Substitutions in a minibinder against a DUF2267 domain-containing protein

The target is a DUF2267 domain-containing protein from the Parcubacteria group.

Target sequence: MDKELIRKALGANIVEELGLGILPEEQKINMLAAVTELIGVRLMARVHEALPEGDREAFVKSVEGGSPETLFPWLKERGVDFDQLLLEEIAKAKEDLKKRAQAVK

Starting binder: MSLWERLLEILRELAEREVERMPEFLRRAVRRFRRKMSRAARRFRSTGDVTSDDLDEFLADFLSSFA

Backbone model:
Amino acid sequence: MDKELIRKALGANIVEELGLGILPEEQKINMLAAVTELIGVRLMARVHEALPEGDREAFVKSVEGGSPETLFPWLKERGVDFDQLLLEEIAKAKEDLKKRAQAVK
Amino acid sequence: MSLWERLLEILRELAEREVERMPEFLRRAVRRFRRKMSRAARRFRSTGDVTSDDLDEFLADFLSSFA
Repeated sequence: MDKELIRKALGANIVEELGLGILPEEQKINMLAAVTELIGVRLMARVHEALPEGDREAFVKSVEGGSPETLFPWLKERGVDFDQLLLEEIAKAKEDLKKRAQAVK
Repeated sequence: MSLWERLLEILRELAEREVERMPEFLRRAVRRFRRKMSRAARRFRSTGDVTSDDLDEFLADFLSSFA
């Protein structure tokens, strides 16, 4: 996982994109934590769904006790591009949040 | 309840909907991920000095340590 790639995908701060920049720092942290959780949960579901059934248990075990150095190449060998999926889920989360922020108004 | 609080609850509800569809063994992985999130958020709160770059670093570090 490349932190610079993730930073590029997050180039616009989600809090600032939604116009929440005036919030106290604690509220910004809560929002960022919630967004990160949603991205991570969706990503786990996407990776699990994309894997052949016979590999799904190994994936869960790797997430529970493995390391990034072994997990990411293992996924690539099985046709799962984790970096691409992550970028897609970040973009989708940003769009979902923009739409929902407008609807809540 | 503020607009911000309503949006936060919606985010949490969306995550719960995803988890409810998961097999039990995948939910275990999600629980570990959530514990990491809680620890990271507590660290930022306890420092009392959080910048925009720190928030971006938190997100990037957390996602890159996903496994």

Every structure and binding effect below is a prediction, and nothing has been measured.

The first mutant is Leu7Pro, in the binder's first helix, where the leucine lies against target Met31 and Arg100. Computed binding is essentially unchanged, so the starting binder remains the parent sequence. Proline keeps Arg100 and trades Met31 for Val104. It usually strains a helix, but may be tolerated this near the start of one.

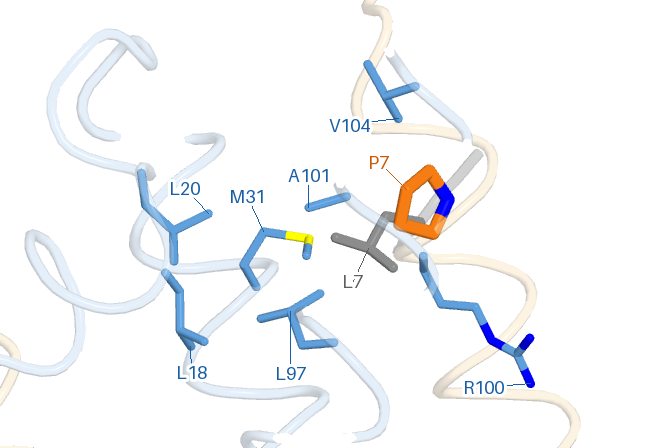
Leu7Pro near target Met31, Arg100 and Val104, with the old side chain gray, the new one orange and target residues blue. Throughout, dashed lines are the polar contacts of just the one model drawn; only those that persist from model to model count as bonds in the text.

In Glu18Val/Val19Glu/Arg32Met/Val50His, the original Glu18 touches target Val41 and Arg42, Val19 touches Val41, Arg32 hydrogen-bonds to the Glu64 backbone, and Val50 grazes Glu25 and Ile29. The mutant ranks about level and is not kept. Val18 retains its neighbors and His50 hydrogen-bonds to target Glu25, but Met32 loses its bond and Glu19 approaches the like-charged target Glu37. These effects may cancel.

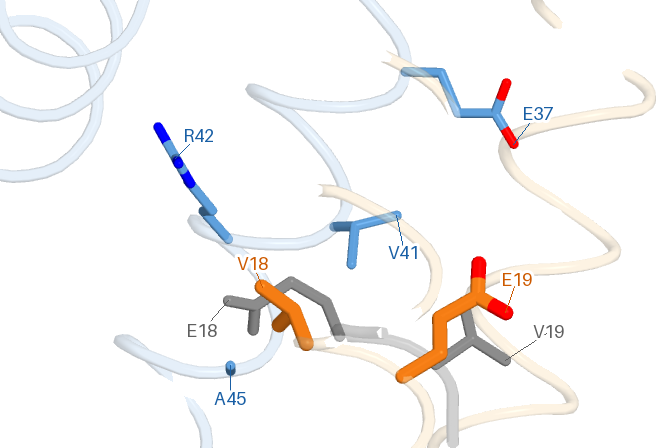
Glu18Val/Val19Glu with target Glu37, Val41 and Arg42.

Met22Ile/Pro23Asp/Phe66Met/Ala67Met alters two binder loop regions. Met22 meets target Val41 and Ala45, Pro23 meets His48, Phe66 meets Gly40, Met44 and Phe82, and Ala67 meets Leu71. The calculation disfavors the mutant and cannot place it reliably, so no contacts are available to explain the result.

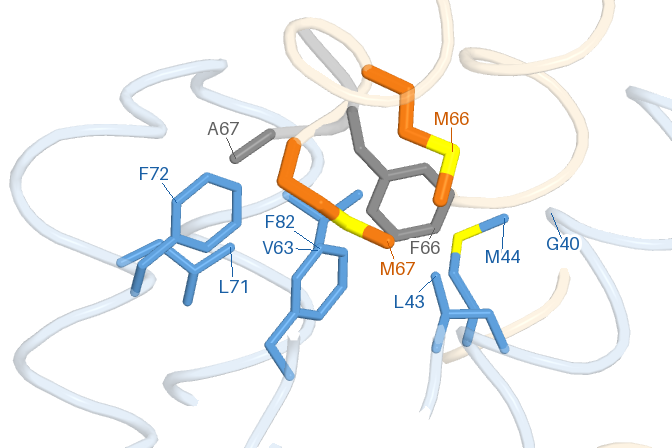
Phe66Met/Ala67Met with target Gly40, Met44, Leu71 and Phe82.

Glu18Asn/Phe33Met replaces the glutamate beside target Val41 and Arg42 and a ring lying over target Glu37, Gly40 and Met44. Computed binding goes down. The binder's position is again uncertain, and either substitution could be responsible.

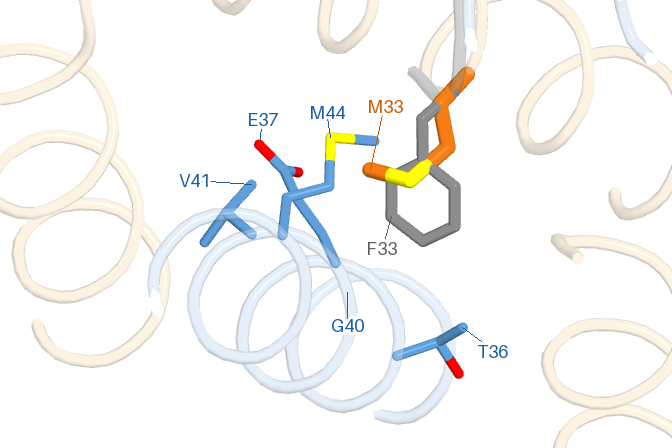
Phe33Met with target Glu37, Gly40 and Met44.

Ala29Trp changes a small residue in the binder's second helix that touches only target Val63. It is predicted to strengthen binding and becomes the parent sequence. Tryptophan keeps Val63 and extends to Gly40 and Met44, while binder Phe25 gains target Phe59 and Val63. The broad ring probably fills space left open beside the glycine.

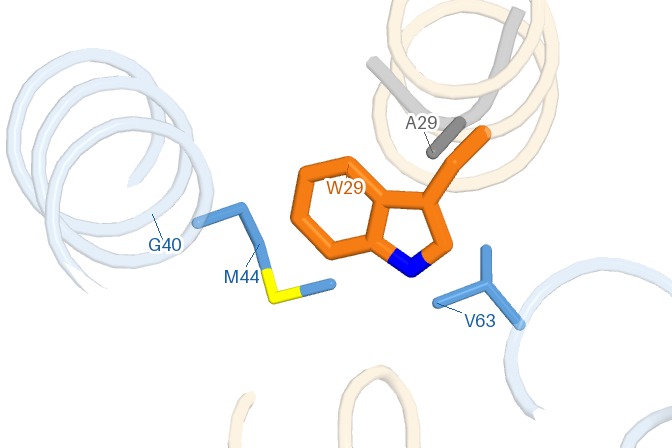
Ala29Trp with target Gly40, Met44 and Val63.

Phe25Val/Asp56Glu replaces a ring among target His48, Phe59, Val60, Val63 and Glu64, and an aspartate salt-bridged to target Arg7. This mutant ranks lower. Valine reaches only Val60 and Glu64, and Glu56 fails to keep the bridge. Lost nonpolar coverage is a plausible cause, though the substitutions are not separated here.

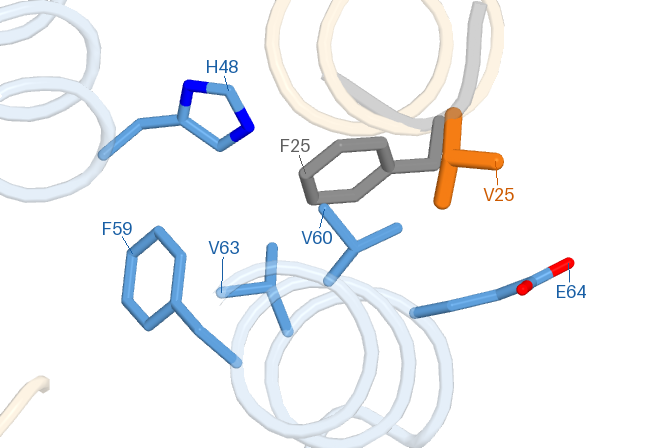
Phe25Val with target His48, Phe59, Val60, Val63 and Glu64.

In Leu14Asn/Leu55Ala, the first leucine rests on target Leu38 and the second just brushes target Gly11 and Leu32. The pair is predicted to weaken binding. Ala55 still reaches Leu32, whereas Asn14 has only glancing contacts, perhaps because a polar amide suits Leu38 poorly.

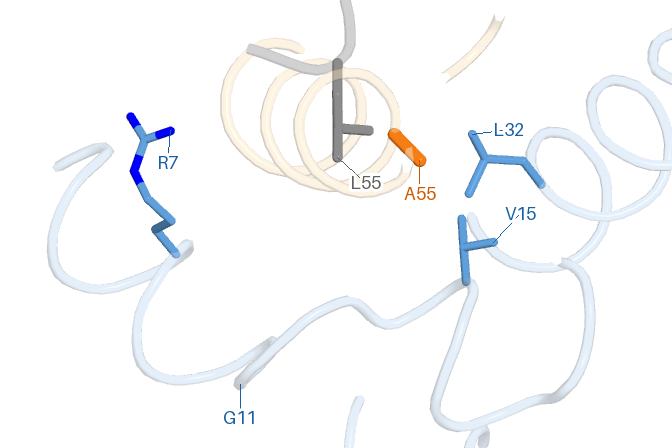
Leu55Ala with target Gly11, Val15 and Leu32.

Trp4Leu/Leu11Ala/Trp29Leu/Phe44Leu shrinks several binder side chains. Trp4 touches target Leu20, Leu23 and Met31; Leu11 touches Ala34, Val35 and Leu97; Trp29 covers Gly40, Met44 and Val63; and Phe44 touches Ile29. Computed binding hardly moves, and the parent sequence stays. Leu4 and Leu44 hold similar sites, Ala11 keeps only Ala34, and Leu29 shifts toward Val60 and Glu64. Smaller nonpolar residues seem acceptable in this combination.

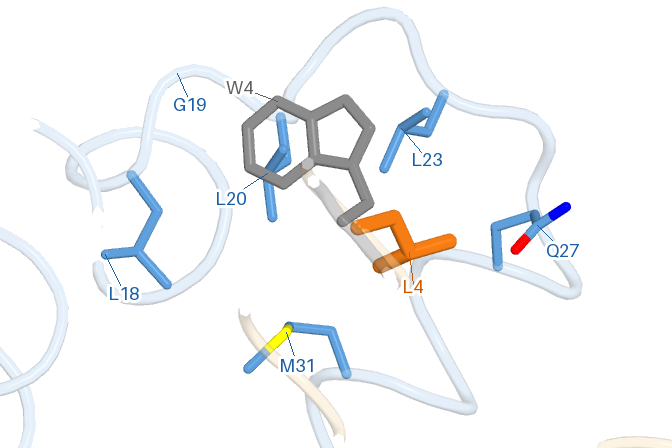
Trp4Leu with target Leu20, Leu23, Gln27 and Met31.

Met37Gln replaces a second-helix methionine that has no consistent target contact in the parent sequence. It is disfavored by the calculation. Glutamine hydrogen-bonds to the backbone of target Ala33 and touches Thr36 and Glu37, but binder Phe25 loses target Phe59 and Val63. That distant loss may outweigh the new bond.

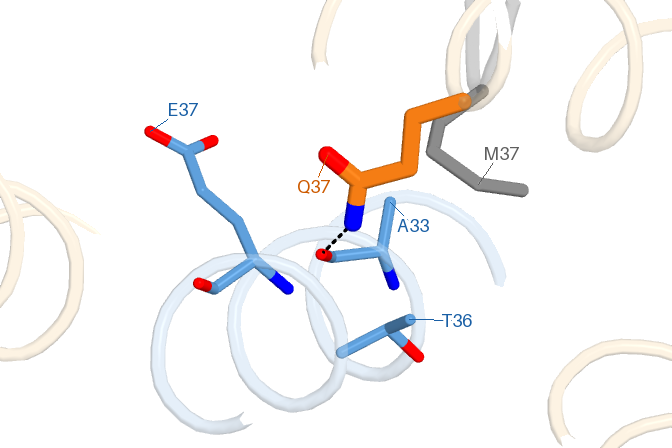
Met37Gln with target Ala33, Thr36 and Glu37.

Arg34Tyr/Leu55Val exchanges an arginine salt-bridged to target Glu37 and the leucine near target Gly11 and Leu32. Computed binding goes down sharply, with no dependable model of the complex. Tyrosine cannot replace the positive charge, which is one possible reason.

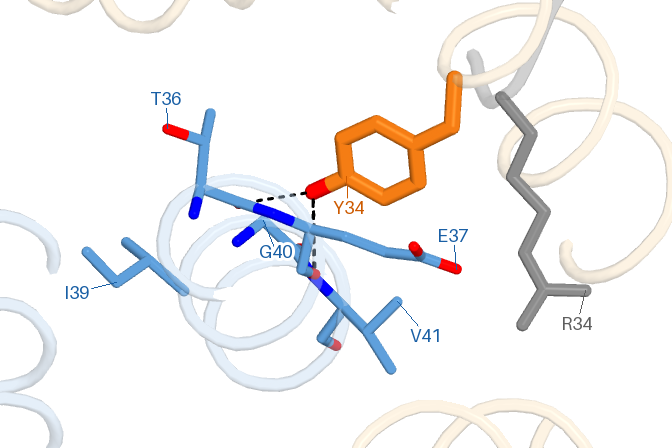
Arg34Tyr with target Glu37 and Val41.

Pro23Tyr/Arg45Gln involves a proline that skims target His48 and an arginine that salt-bridges to target Glu26 and hydrogen-bonds to Asn30. The mutant ranks far lower and cannot be positioned with confidence. Losing the charge pair could matter, as could losing the proline that begins the binder's second helix.

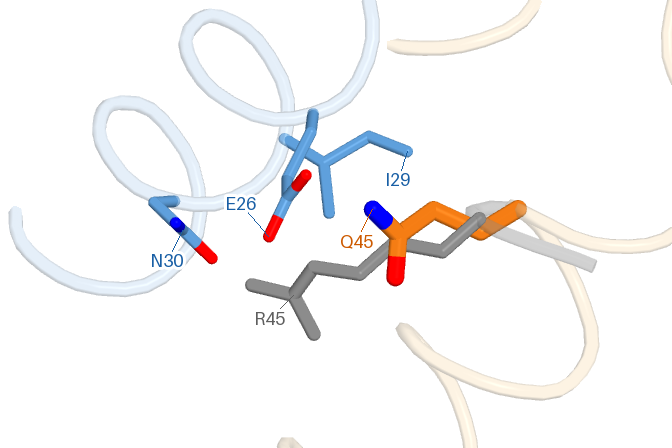
Arg45Gln with target Glu26, Ile29 and Asn30.

In Phe44Leu/Leu59Ala, the phenylalanine contacts target Ile29 and the leucine contacts target Arg7 and Leu10. Computed binding goes up, and both substitutions enter the parent sequence. The smaller residues keep the same partners, while binder Leu11, Pro23 and Val50 gain target Met31, His48 and Glu25, respectively. Less bulk may let the helices settle better.

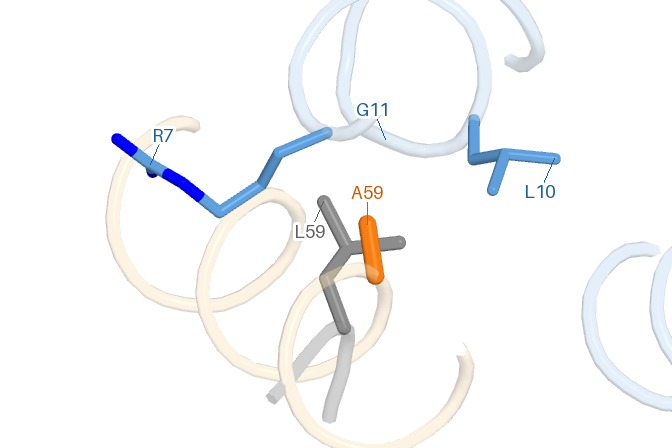
Leu59Ala with target Arg7, Leu10 and Gly11.

Asp56Glu now comes alone, with the aspartate touching target Arg7. The calculation shows no real preference, so aspartate stays. Glutamate forms a salt bridge with Arg7, but binder Leu55 and Ala59 lose target Val15 and Leu10. This points to Phe25Val as the earlier liability, although the parent sequence has since changed.

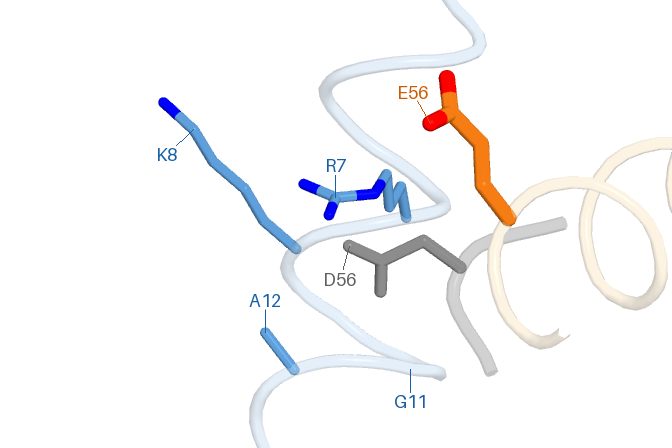
Asp56Glu with target Arg7 and Gly11.

Arg21Ile/Phe62Tyr changes an arginine with no lasting target contact and a third-helix ring set against target Leu10, Thr36, Gly40 and Leu86. The mutant is predicted to weaken binding greatly. Ile21 still makes no steady contact, and Tyr62 retains only Thr36. The extra hydroxyl may not fit there, though Ile21 could also affect the binder's fold.

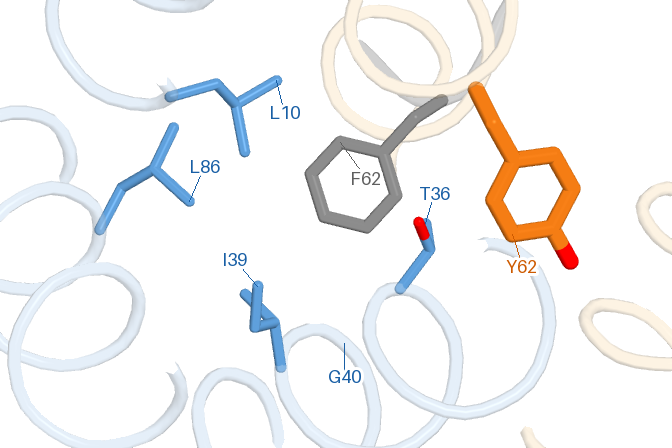
Phe62Tyr with target Leu10, Thr36, Gly40 and Leu86.

Glu18Asp/Leu26Ala shortens the residue touching target Val41 and Arg42 and the one touching target His48. The calculation strongly disfavors it. Asp18 salt-bridges to Arg42 but leaves Val41, Ala26 only grazes Val60, and binder Trp29 loses target Gly40. A new charge pair apparently cannot make up for the thinner packing.

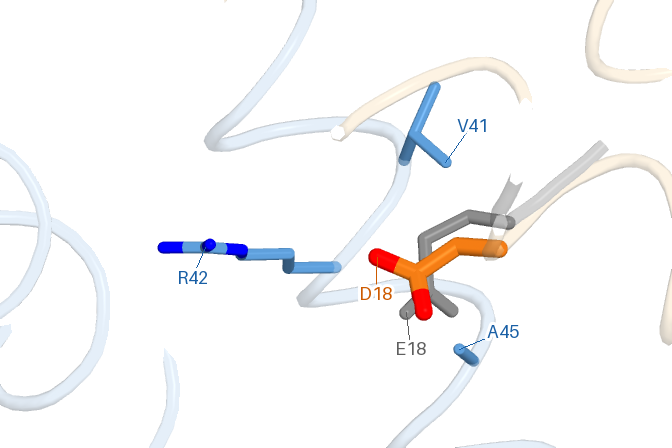
Glu18Asp with target Val41, Arg42 and Ala45.

In Arg34Tyr/Asp56Phe, the old residues are the salt-bridge partner of target Glu37 and the neighbor of target Arg7. The mutant ranks lower. Tyr34 touches Glu37 and Val41 without the bridge, while Phe56 reaches target Leu10, Ile14 and Leu32. Both mutants containing Arg34Tyr lose ground, which suggests the arginine matters without proving it.

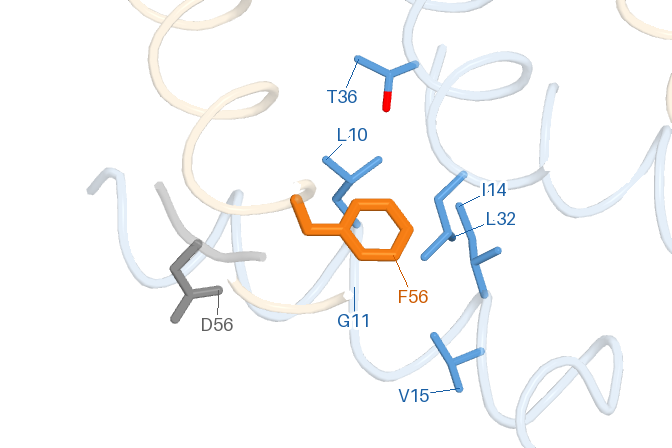
Asp56Phe with target Leu10, Ile14 and Leu32, the old binder overlaid on the new pose.

Ala60Ile/Phe62Asn replaces an alanine beside target Arg7 and the ring against target Leu10, Thr36, Gly40 and Leu86. It is favored by the calculation and becomes the parent sequence. Ile60 spans target Lys3, Ile6 and Arg7, and Asn62 hydrogen-bonds to Thr36. Either could supply the gain. Asparagine gives up the same neighbors as tyrosine did, so that loss alone is unlikely to explain the tyrosine mutant's result.

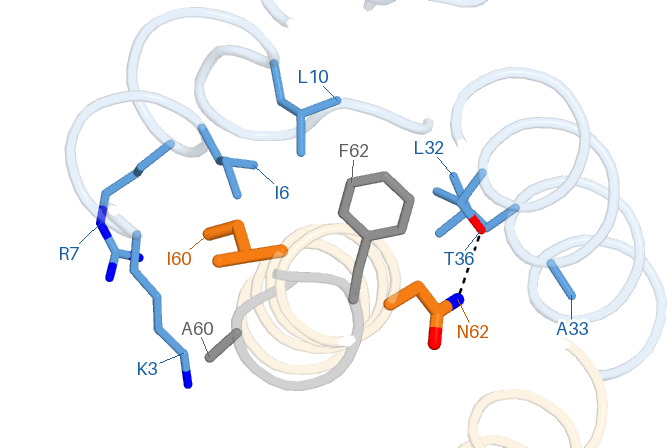
Ala60Ile/Phe62Asn with target Lys3, Ile6, Arg7 and Thr36.

In Leu8Glu/Arg21Lys/Met22Arg/Met37Gln, the original Leu8 touches target Asn30 and Met31, Arg21 has no steady partner, Met22 touches target Val41, Met44 and Ala45, and Met37 touches target Glu37. Computed binding goes up, and all four are kept. Glu8 retains its neighbors and Lys21 stays unengaged. Arg22 hydrogen-bonds to target His48 and salt-bridges to Glu49, Gln37 hydrogen-bonds to target Thr36 and the Ala33 backbone, and binder Arg12 gains a bridge to target Glu37. Met37Gln alone was disfavored earlier, so it either depends on its surroundings or is carried by the other substitutions.

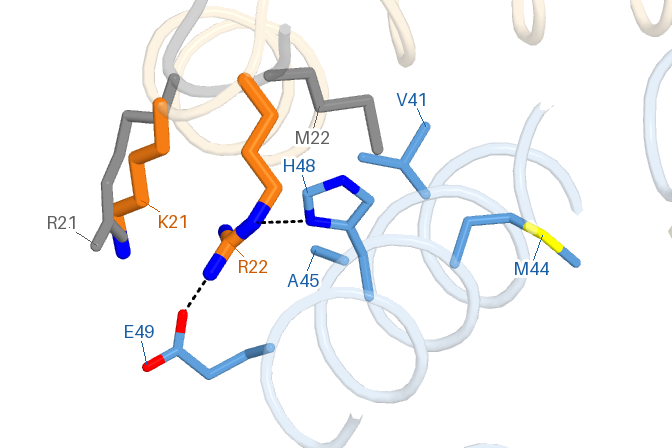
Arg21Lys/Met22Arg with target Met44, Ala45, His48 and Glu49.

That mutant is the best design overall. It carries Leu8Glu/Arg21Lys/Met22Arg/Ala29Trp/Met37Gln/Phe44Leu/Leu59Ala/Ala60Ile/Phe62Asn, ranks far higher than the starting binder, and has a confidently predicted interface.

Final binder: MSLWERLEEILRELAEREVEKRPEFLRRWVRRFRRKQSRAARRLRSTGDVTSDDLDEFAIDNLSSFA

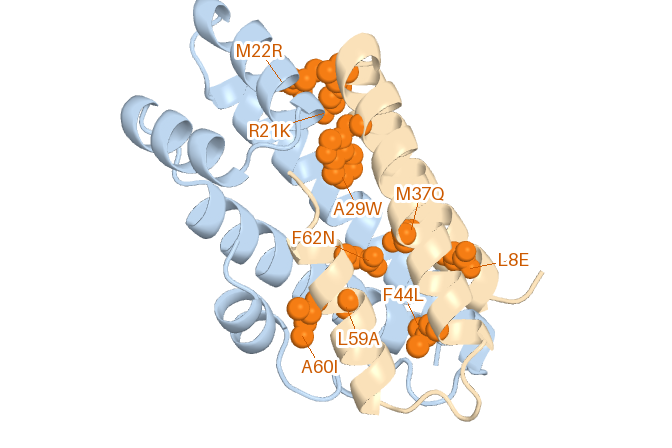
The whole final complex, with the target pale blue, the binder pale orange and side chains that differ from the start as orange spheres.

For this target, the predictions favor nonpolar coverage along the helix running from Ile29 to Met44 and on the surfaces beside it. Binder Trp29, over target Gly40, Val41 and Met44, is the only improvement isolated by a single substitution, though leucine is tolerated there in one combination. The models also favor an aromatic ring at binder position 25 against target Phe59, Val60 and Val63, leucines at 14 and 26 against target Leu38 and Met44, and isoleucine at 60 against target Ile6. Smaller residues serve well at binder positions 44 and 59.

The polar contacts favored are binder arginines facing the target's glutamates, with Arg12 and Arg34 at Glu37, Arg45 at Glu26 and Arg22 at Glu49, and a small amide at binder position 62 beside target Thr36. The calculations argue against removing Arg34 or Arg45, shrinking Phe25 or Leu26, shortening Glu18 to a smaller polar residue, making Leu14 polar, or putting tyrosine at 62, although all of that evidence comes from combined substitutions. An added hydrogen bond or salt bridge is not enough to raise predicted binding when packing is lost elsewhere.